Scientist: The surface this minibinder covers combines helices, strands and loops of a DUF3143 domain-containing protein from Synechococcales.

The target sequence is: MTELPDPATPLYAHPLPTLECWLKEIGAVQQRGNICRWDLHLSDWSAELELETEELTVRWHQDGSRTVRQFPYGLSRADVEAAIMLGP

The starting binder is: SDAARDYQVEVVVQQVAQERGLSPAEIEEAREFLYDYLDEYGDPNKIPFGRVFRALTRFLESR

Predicted starting complex, target first:
């Protein structure tokens, strides 16, 4: 938690334990059956976050609707976090 | 250490195997490559995550 790089740091420059610390800090919980997939549940929506080869894929679910965005790892952690937390 | 290295290999191999449909033999080959790759790097807790994915992907494409 206290080990996170500056928020402007691109995701690809984070070591894996650091990315996982960040995902835990924003409230995501790692899936038991797939260690690259993380679940985030908020009051208005839920999302599945997946660490893919070239991007972080976020799949939002709200009111029966599904929205998917892919965030290339070249984006800053701050920008990706803001986009995730904004919701669908 | 060894636990951090093992975990990172598991994460990267699992995701690549899922995305590319790797056979059991290819999975073992990928694991061997990554262990060698991470041993050269020094501290597995400090290697940028994207470099590990890219290294494995390039290895598999060059075979």
């Amino acid at each position: 938690m206290t080990e996170l790089p500056d928020p402007a740091t691109p995701l690809y420059a984070h070591p894996l334990p650091t990315l996982e610390c960040w995902l835990k800090e924003i409230g995501a919980v790692q899936q038991r059956g797939n260690i690259c997939r993380w679940d985030l549940h908020l009051s208005d929506w839920s999302a599945e976050l997946e660490l893919e080869t070239e991007e972080l894929t976020v799949r939002w679910h709200q009111d029966g609707s599904r929205t998917v965005r892919q965030f290339p790892y070249g984006l800053s952690r701050a920008d990706v976090e803001a986009a995730i937390m904004l919701g669908p | 250490s060894d636990a951090a290295r093992d975990y990172q290999v598991e994460v990267v191999v699992q995701q690549v195997a899922q995305e590319r449909g790797l056979s059991p033999a290819e999975i073992e080959e990928a694991r061997e490559f990554l262990y060698d790759y991470l041993d050269e790097y020094g501290d597995p807790n400090k290697i940028p995550f994207g470099r590990v994915f890219r290294a494995l992907t390039r290895f598999l494409e060059s075979r």

How do they meet?

Colleague: The binder's first helix lies across target Leu16, Ile35 and Cys36, while the start of its third helix makes backbone hydrogen bonds with target Tyr12 and His14. All structures and outcomes here are computed, with no experiment behind them. Each mutant is compared with the reference, the best design so far.

Scientist: Should I expect Y7I, P48V and F53R together to boost binding?

Colleague: No, expect a decline. In the reference, first-helix Tyr7 hydrogen-bonds to target Glu20 and Gln30, loop residue Pro48 rests on target Ala13, and third-helix Phe53 meets target Glu52 and Thr53. The mutant cannot be placed reliably, and no single replacement can be blamed.

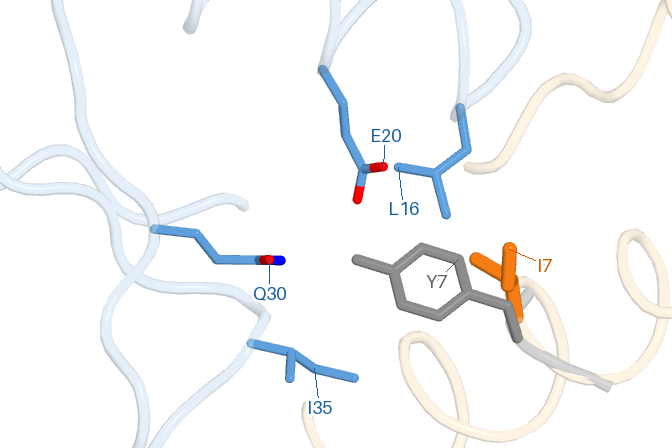
Y7I is overlaid on the reference pose near target Leu16, Glu20 and Gln30, with the old side chain gray, the new one orange and target residues blue. These views use one predicted model apiece and draw its polar contacts as dashes; the description keeps to bonds found in a majority of the models.

Scientist: Tell me what E19V does to affinity.

Colleague: It lowers predicted affinity. The binder's Glu19, on the first helix, sits near the like charge of target Glu52 but hydrogen-bonds to target Thr53. Valine's side chain cannot hydrogen-bond, so lost polarity may matter, though the mutant's arrangement is uncertain.

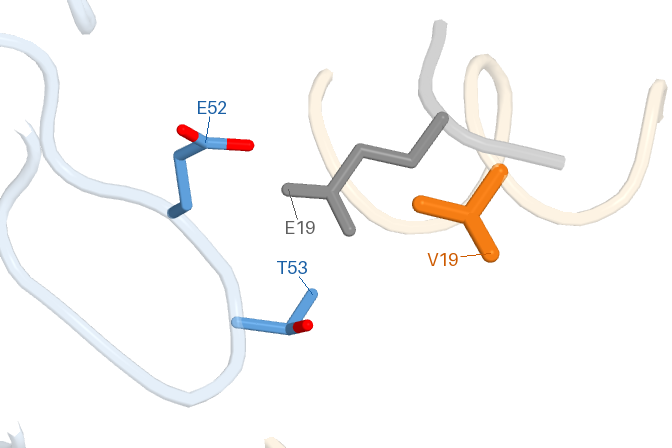
E19V is shown beside target Glu52 and Thr53.

Scientist: Compared with the reference, does Q15H improve binding?

Colleague: No, predicted binding declines. First-helix Gln15 fits against target Cys36, Leu51 and Glu52 and hydrogen-bonds to Glu50. A rigid histidine ring may suit that space poorly, but there is no dependable model of its contacts.

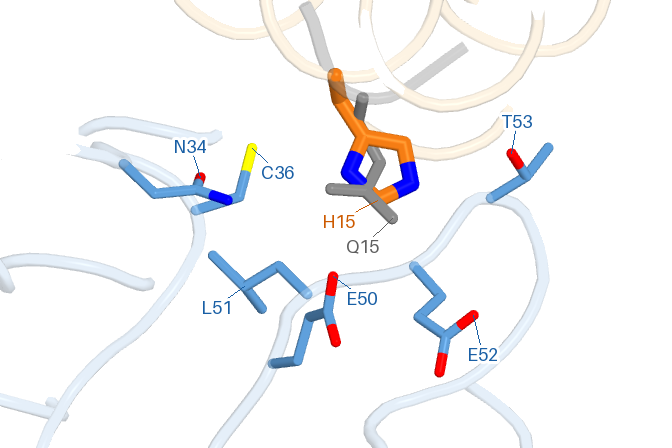
Q15H is shown among target Cys36, Glu50, Leu51 and Glu52.

Scientist: What is the net effect of E10Q?

Colleague: Essentially none is predicted. Both side chains lean on target Ile35 from the first helix, suggesting that the charge matters little here. The reference keeps Glu10.

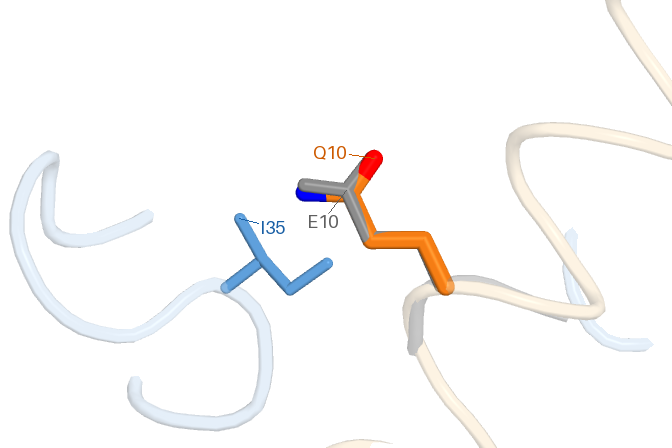
E10Q is shown beside target Ile35.

Scientist: How does E19D alter the interaction?

Colleague: It leaves the modelled strength about the same. The shorter aspartate only grazes target Thr53, so the glutamate's hydrogen bonds look dispensable. Meanwhile, binder Phe49 picks up target Tyr73, and binder Phe53 loses target Glu52. The reference stands.

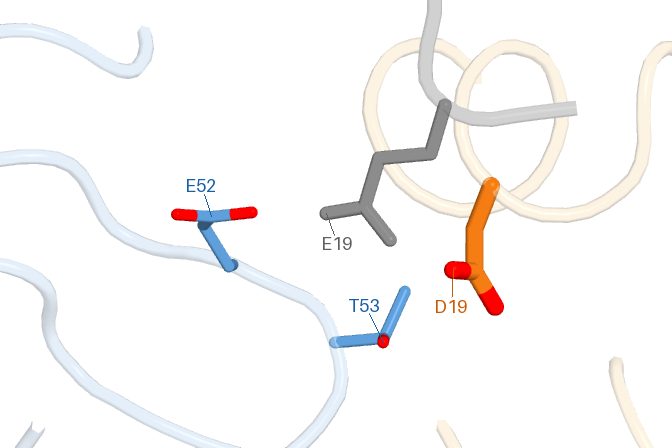
E19D is shown with target Glu52 and Thr53.

Scientist: Should I expect a boost from Y7M, F49V and F53A?

Colleague: No, expect weaker binding. Three aromatic rings go at once, including third-helix Phe49, which nestles against target Leu16, Leu19 and Leu51. Smaller side chains may leave that hydrophobic patch underfilled, but no reliable structure emerges and the effects cannot be separated.

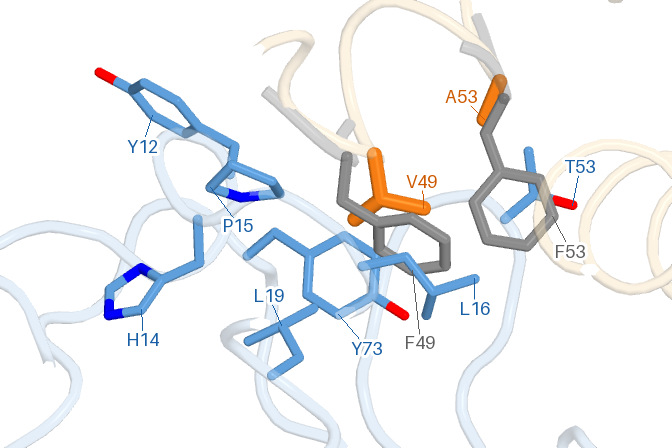
F49V and F53A are shown with target Leu16, Leu19, Thr53 and Tyr73.

Scientist: Tell me what Q14D, N45Y and I47V do to affinity.

Colleague: They are predicted to lower it. First-helix Gln14 hydrogen-bonds to target Asn34, while the binder's loop residues Asn45 and Ile47 skim the area around target Pro15. Aspartate might be too short for that bond, but with the mutant's placement unclear, the cause stays open.

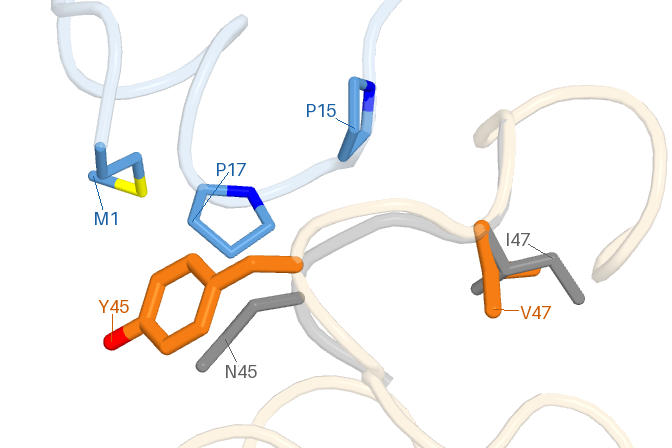
N45Y and I47V are shown near target Pro15 and Pro17.

Scientist: Does the Q15I version bind better than the reference?

Colleague: Yes, predicted binding improves greatly. Isoleucine gives up the hydrogen bond to target Glu50, keeps contact with Cys36, Leu51 and Glu52, and adds Thr53. A branched hydrophobic side chain seems to fit here better than glutamine or histidine. Elsewhere, binder Phe49 gains a backbone hydrogen bond with target Tyr12, while binder Tyr7 loses both of its hydrogen bonds. This mutant becomes the reference.

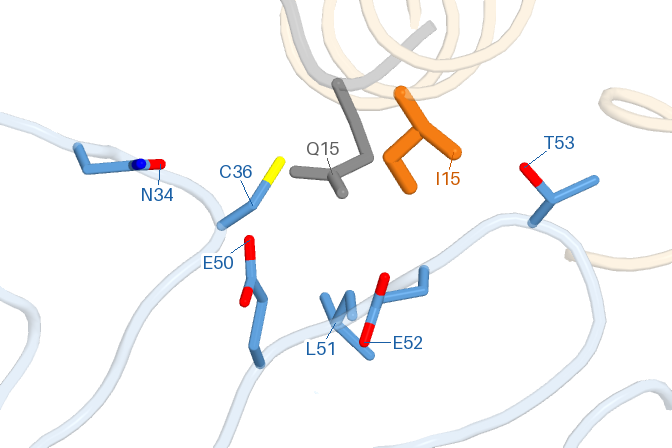
Q15I is shown among target Cys36, Leu51, Glu52 and Thr53.

Scientist: What is the net effect of P48W?

Colleague: A large predicted loss. The binder's Pro48 sits on target Ala13, just before binder Phe49 and Gly50, which bond to the target's backbone. Tryptophan may crowd that junction or loosen the loop, although the mutant has no trustworthy placement to confirm either.

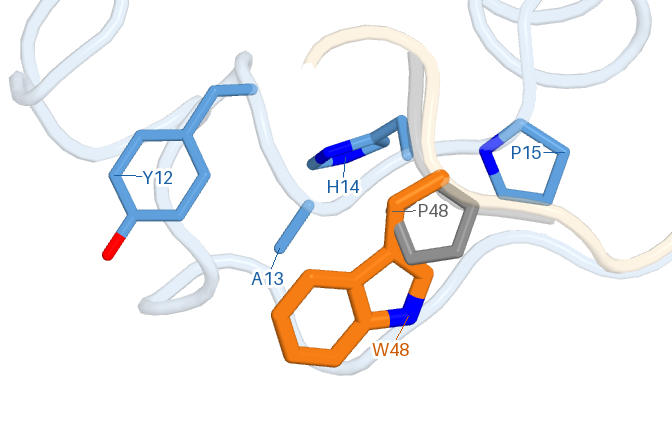
P48W is shown beside target Tyr12, Ala13 and His14.

Scientist: How do I15L, F49I and F53Y alter the interaction?

Colleague: They are predicted to diminish it sharply. In the reference, binder Ile15 fills the site by target Cys36, binder Phe49 contacts target Leu16, Leu19 and Tyr73, and binder Phe53 meets target Thr53. The replacements are chemically mild, hinting that shape matters, but the new contacts are unresolved and none can be singled out.

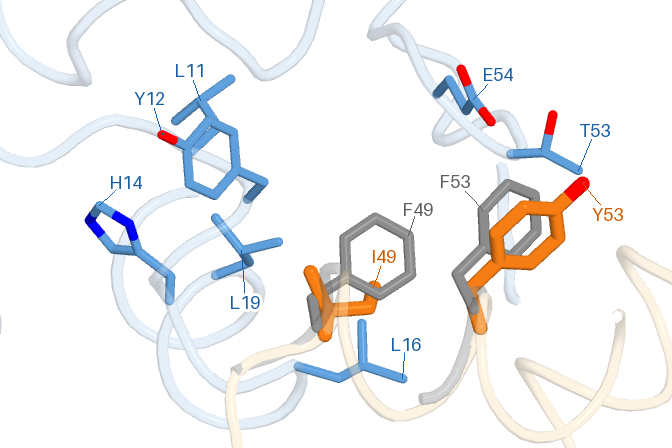
F49I and F53Y are shown with target Tyr12, Leu16, Leu19 and Thr53.

Scientist: Should I expect Q8H to boost binding?

Colleague: No, expect a decline. First-helix Gln8 touches target Leu16 and Pro17, whereas histidine reaches only Leu16. Binder Tyr7 regains its hydrogen bonds, which apparently do not make up for the change.

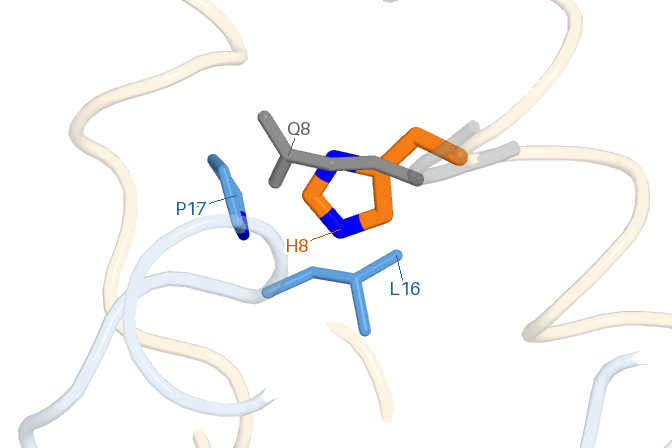
Q8H is shown beside target Leu16 and Pro17.

Scientist: What do K46F and I47A do to affinity?

Colleague: They lower predicted affinity greatly. Both binder loop positions only brush the region of target Pro15, before and after, so the contacts don't explain the loss. An effect on the loop's own shape is possible.

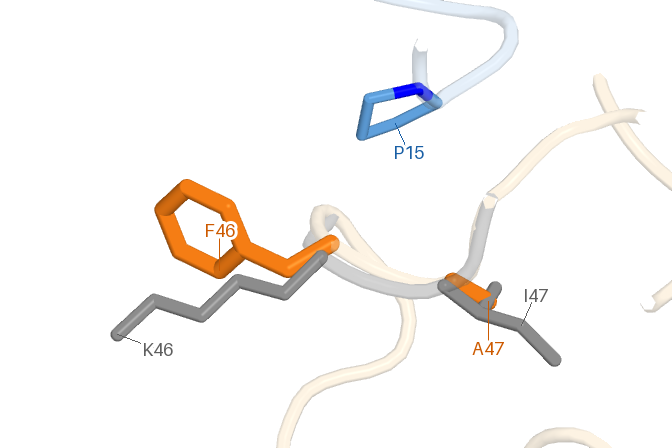
K46F and I47A are shown near target Pro15.

Scientist: Against the reference, does Q8I improve binding?

Colleague: Yes, modelled binding improves. Isoleucine keeps the contacts with target Leu16 and Pro17, and binder Phe49 now also presses against target Tyr12. The nonpolar leucine and proline probably prefer an aliphatic partner to polar glutamine or histidine. Q8I is carried forward.

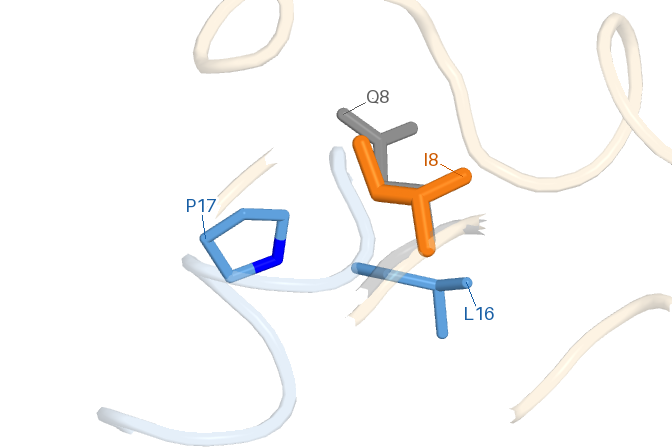
Q8I is shown with target Leu16 and Pro17.

Scientist: What is the net effect of Q18K, R51E and F53L?

Colleague: A predicted gain. First-helix Gln18 has no lasting contact in the reference, whereas lysine forms a salt bridge with target Glu50, despite the positive target Arg37 nearby. On the third helix, Leu53 meets target Tyr73 in place of Thr53, and binder position 51 makes no stable contact either way. The salt bridge plausibly helps, but its share is unknown. All three enter the reference.

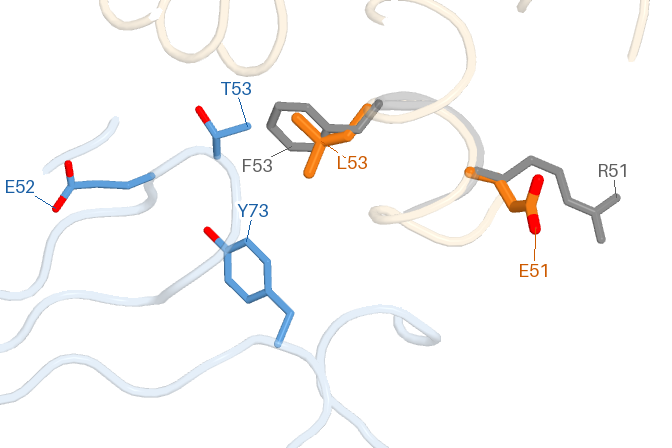
F53L and R51E are shown with target Glu52, Thr53 and Tyr73.

Scientist: How do I8M, V11M and P48M alter the interaction?

Colleague: The modelled interaction is diminished. First-helix Met11 adds target Cys36 and Leu51 to valine's contacts, and binder Met48 stays on target Ala13. However, binder Met8 loses target Pro17, and binder Phe49 loses its backbone bond to target Tyr12. Together, the longer side chains may disturb how the binder sits.

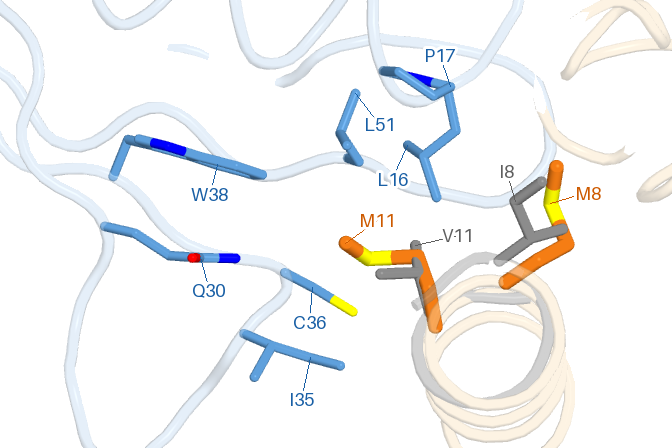
V11M and I8M are shown among target Leu16, Pro17, Ile35, Cys36 and Leu51.

Scientist: Should I expect T57K to boost binding?

Colleague: No, expect little change. Third-helix Thr57 has no regular partner, while lysine hydrogen-bonds to the backbone of target Thr53 and forms a salt bridge with target Glu54. The cost of ordering lysine and stripping away its water may cancel those gains. The reference keeps threonine.

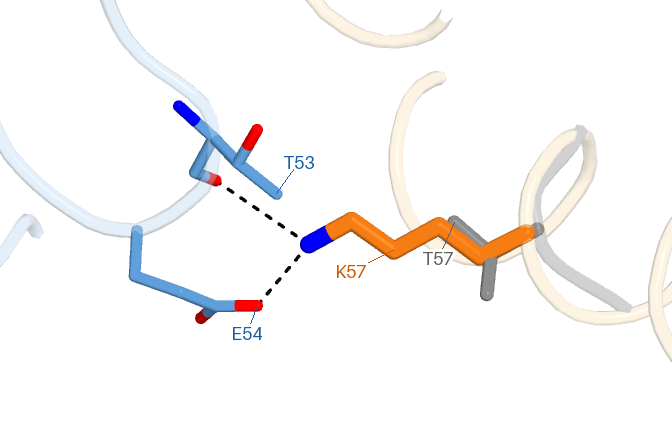
T57K is shown beside target Thr53 and Glu54.

Scientist: Tell me what E19K does to affinity.

Colleague: It leaves predicted affinity about level, so binder Glu19 stays. Lysine still lies against target Thr53, without the hydrogen bond. With aspartate also tolerated earlier and valine unfavorable, polarity may matter more here than the sign of the charge.

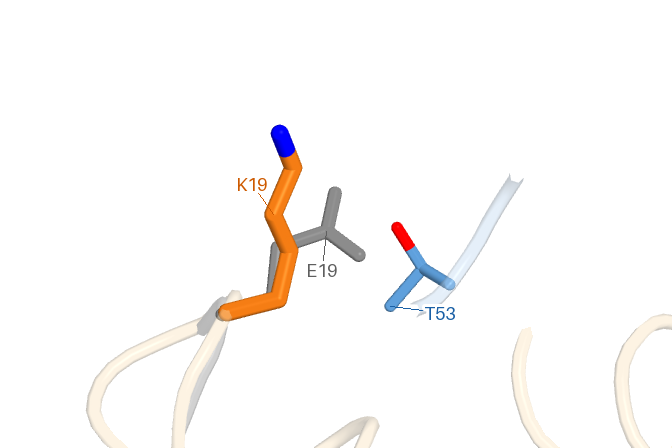
E19K is shown beside target Thr53.

Scientist: Compared with the reference, do Y7H and I8L improve binding?

Colleague: Yes, predicted binding improves, and both are kept. Binder Tyr7 lies against target Leu16, Glu20 and Ile35, whereas histidine contacts just Glu20 and hydrogen-bonds to it. Binder Leu8 keeps target Leu16 but loses Pro17, so that contact appears optional, and binder Leu53 gains target Thr53. The new bond or leucine's preference for helices could contribute, but neither is isolated.

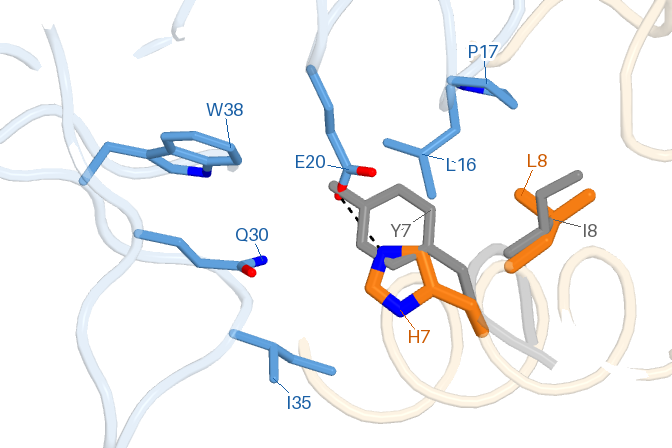
Y7H and I8L are shown with target Leu16, Pro17, Glu20 and Ile35.

Scientist: Which design is best overall?

Colleague: The one carrying Y7H, Q8L, Q15I, Q18K, R51E and F53L relative to the start. It is predicted to bind far better, with a confidently modelled interface.

Its sequence is: SDAARDHLVEVVVQIVAKERGLSPAEIEEAREFLYDYLDEYGDPNKIPFGEVLRALTRFLESR

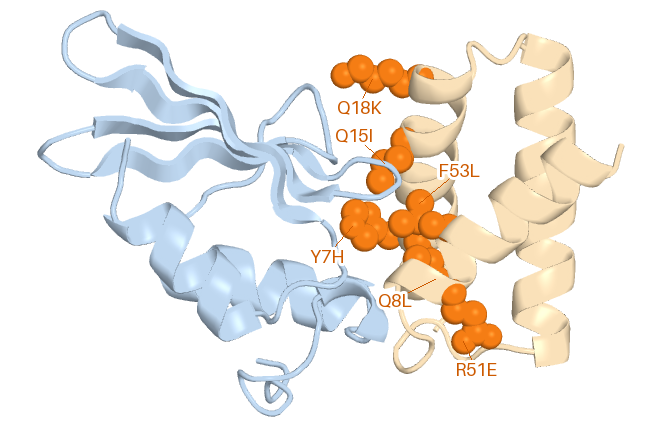
The whole complex is shown with the target pale blue, the binder pale orange and side chains that differ from the start as orange spheres.

Scientist: What does this target want from a binder?

Colleague: The predictions most clearly favor aliphatic side chains on the first helix: isoleucine at 15 against target Cys36 and Leu51, and isoleucine or leucine at 8 against target Leu16. They favor keeping binder Val11, Gln14 and the segment of Pro48, Phe49 and Gly50, which combines hydrophobic contact with backbone hydrogen bonds, though of these only Pro48 is changed alone and Gly50 is never varied. Within combinations, they also favor binder His7 by target Glu20, binder Lys18 by target Glu50 and binder Leu53 by target Tyr73. Binder position 19 accepts either charge.

They disfavor histidine at binder positions 8 or 15, valine at 19, tryptophan at 48, K46F paired with I47A, the three methionines together, and the combinations that remove Phe49. Overall, well-fitted nonpolar contact seems a surer route to predicted affinity than simply adding hydrogen bonds.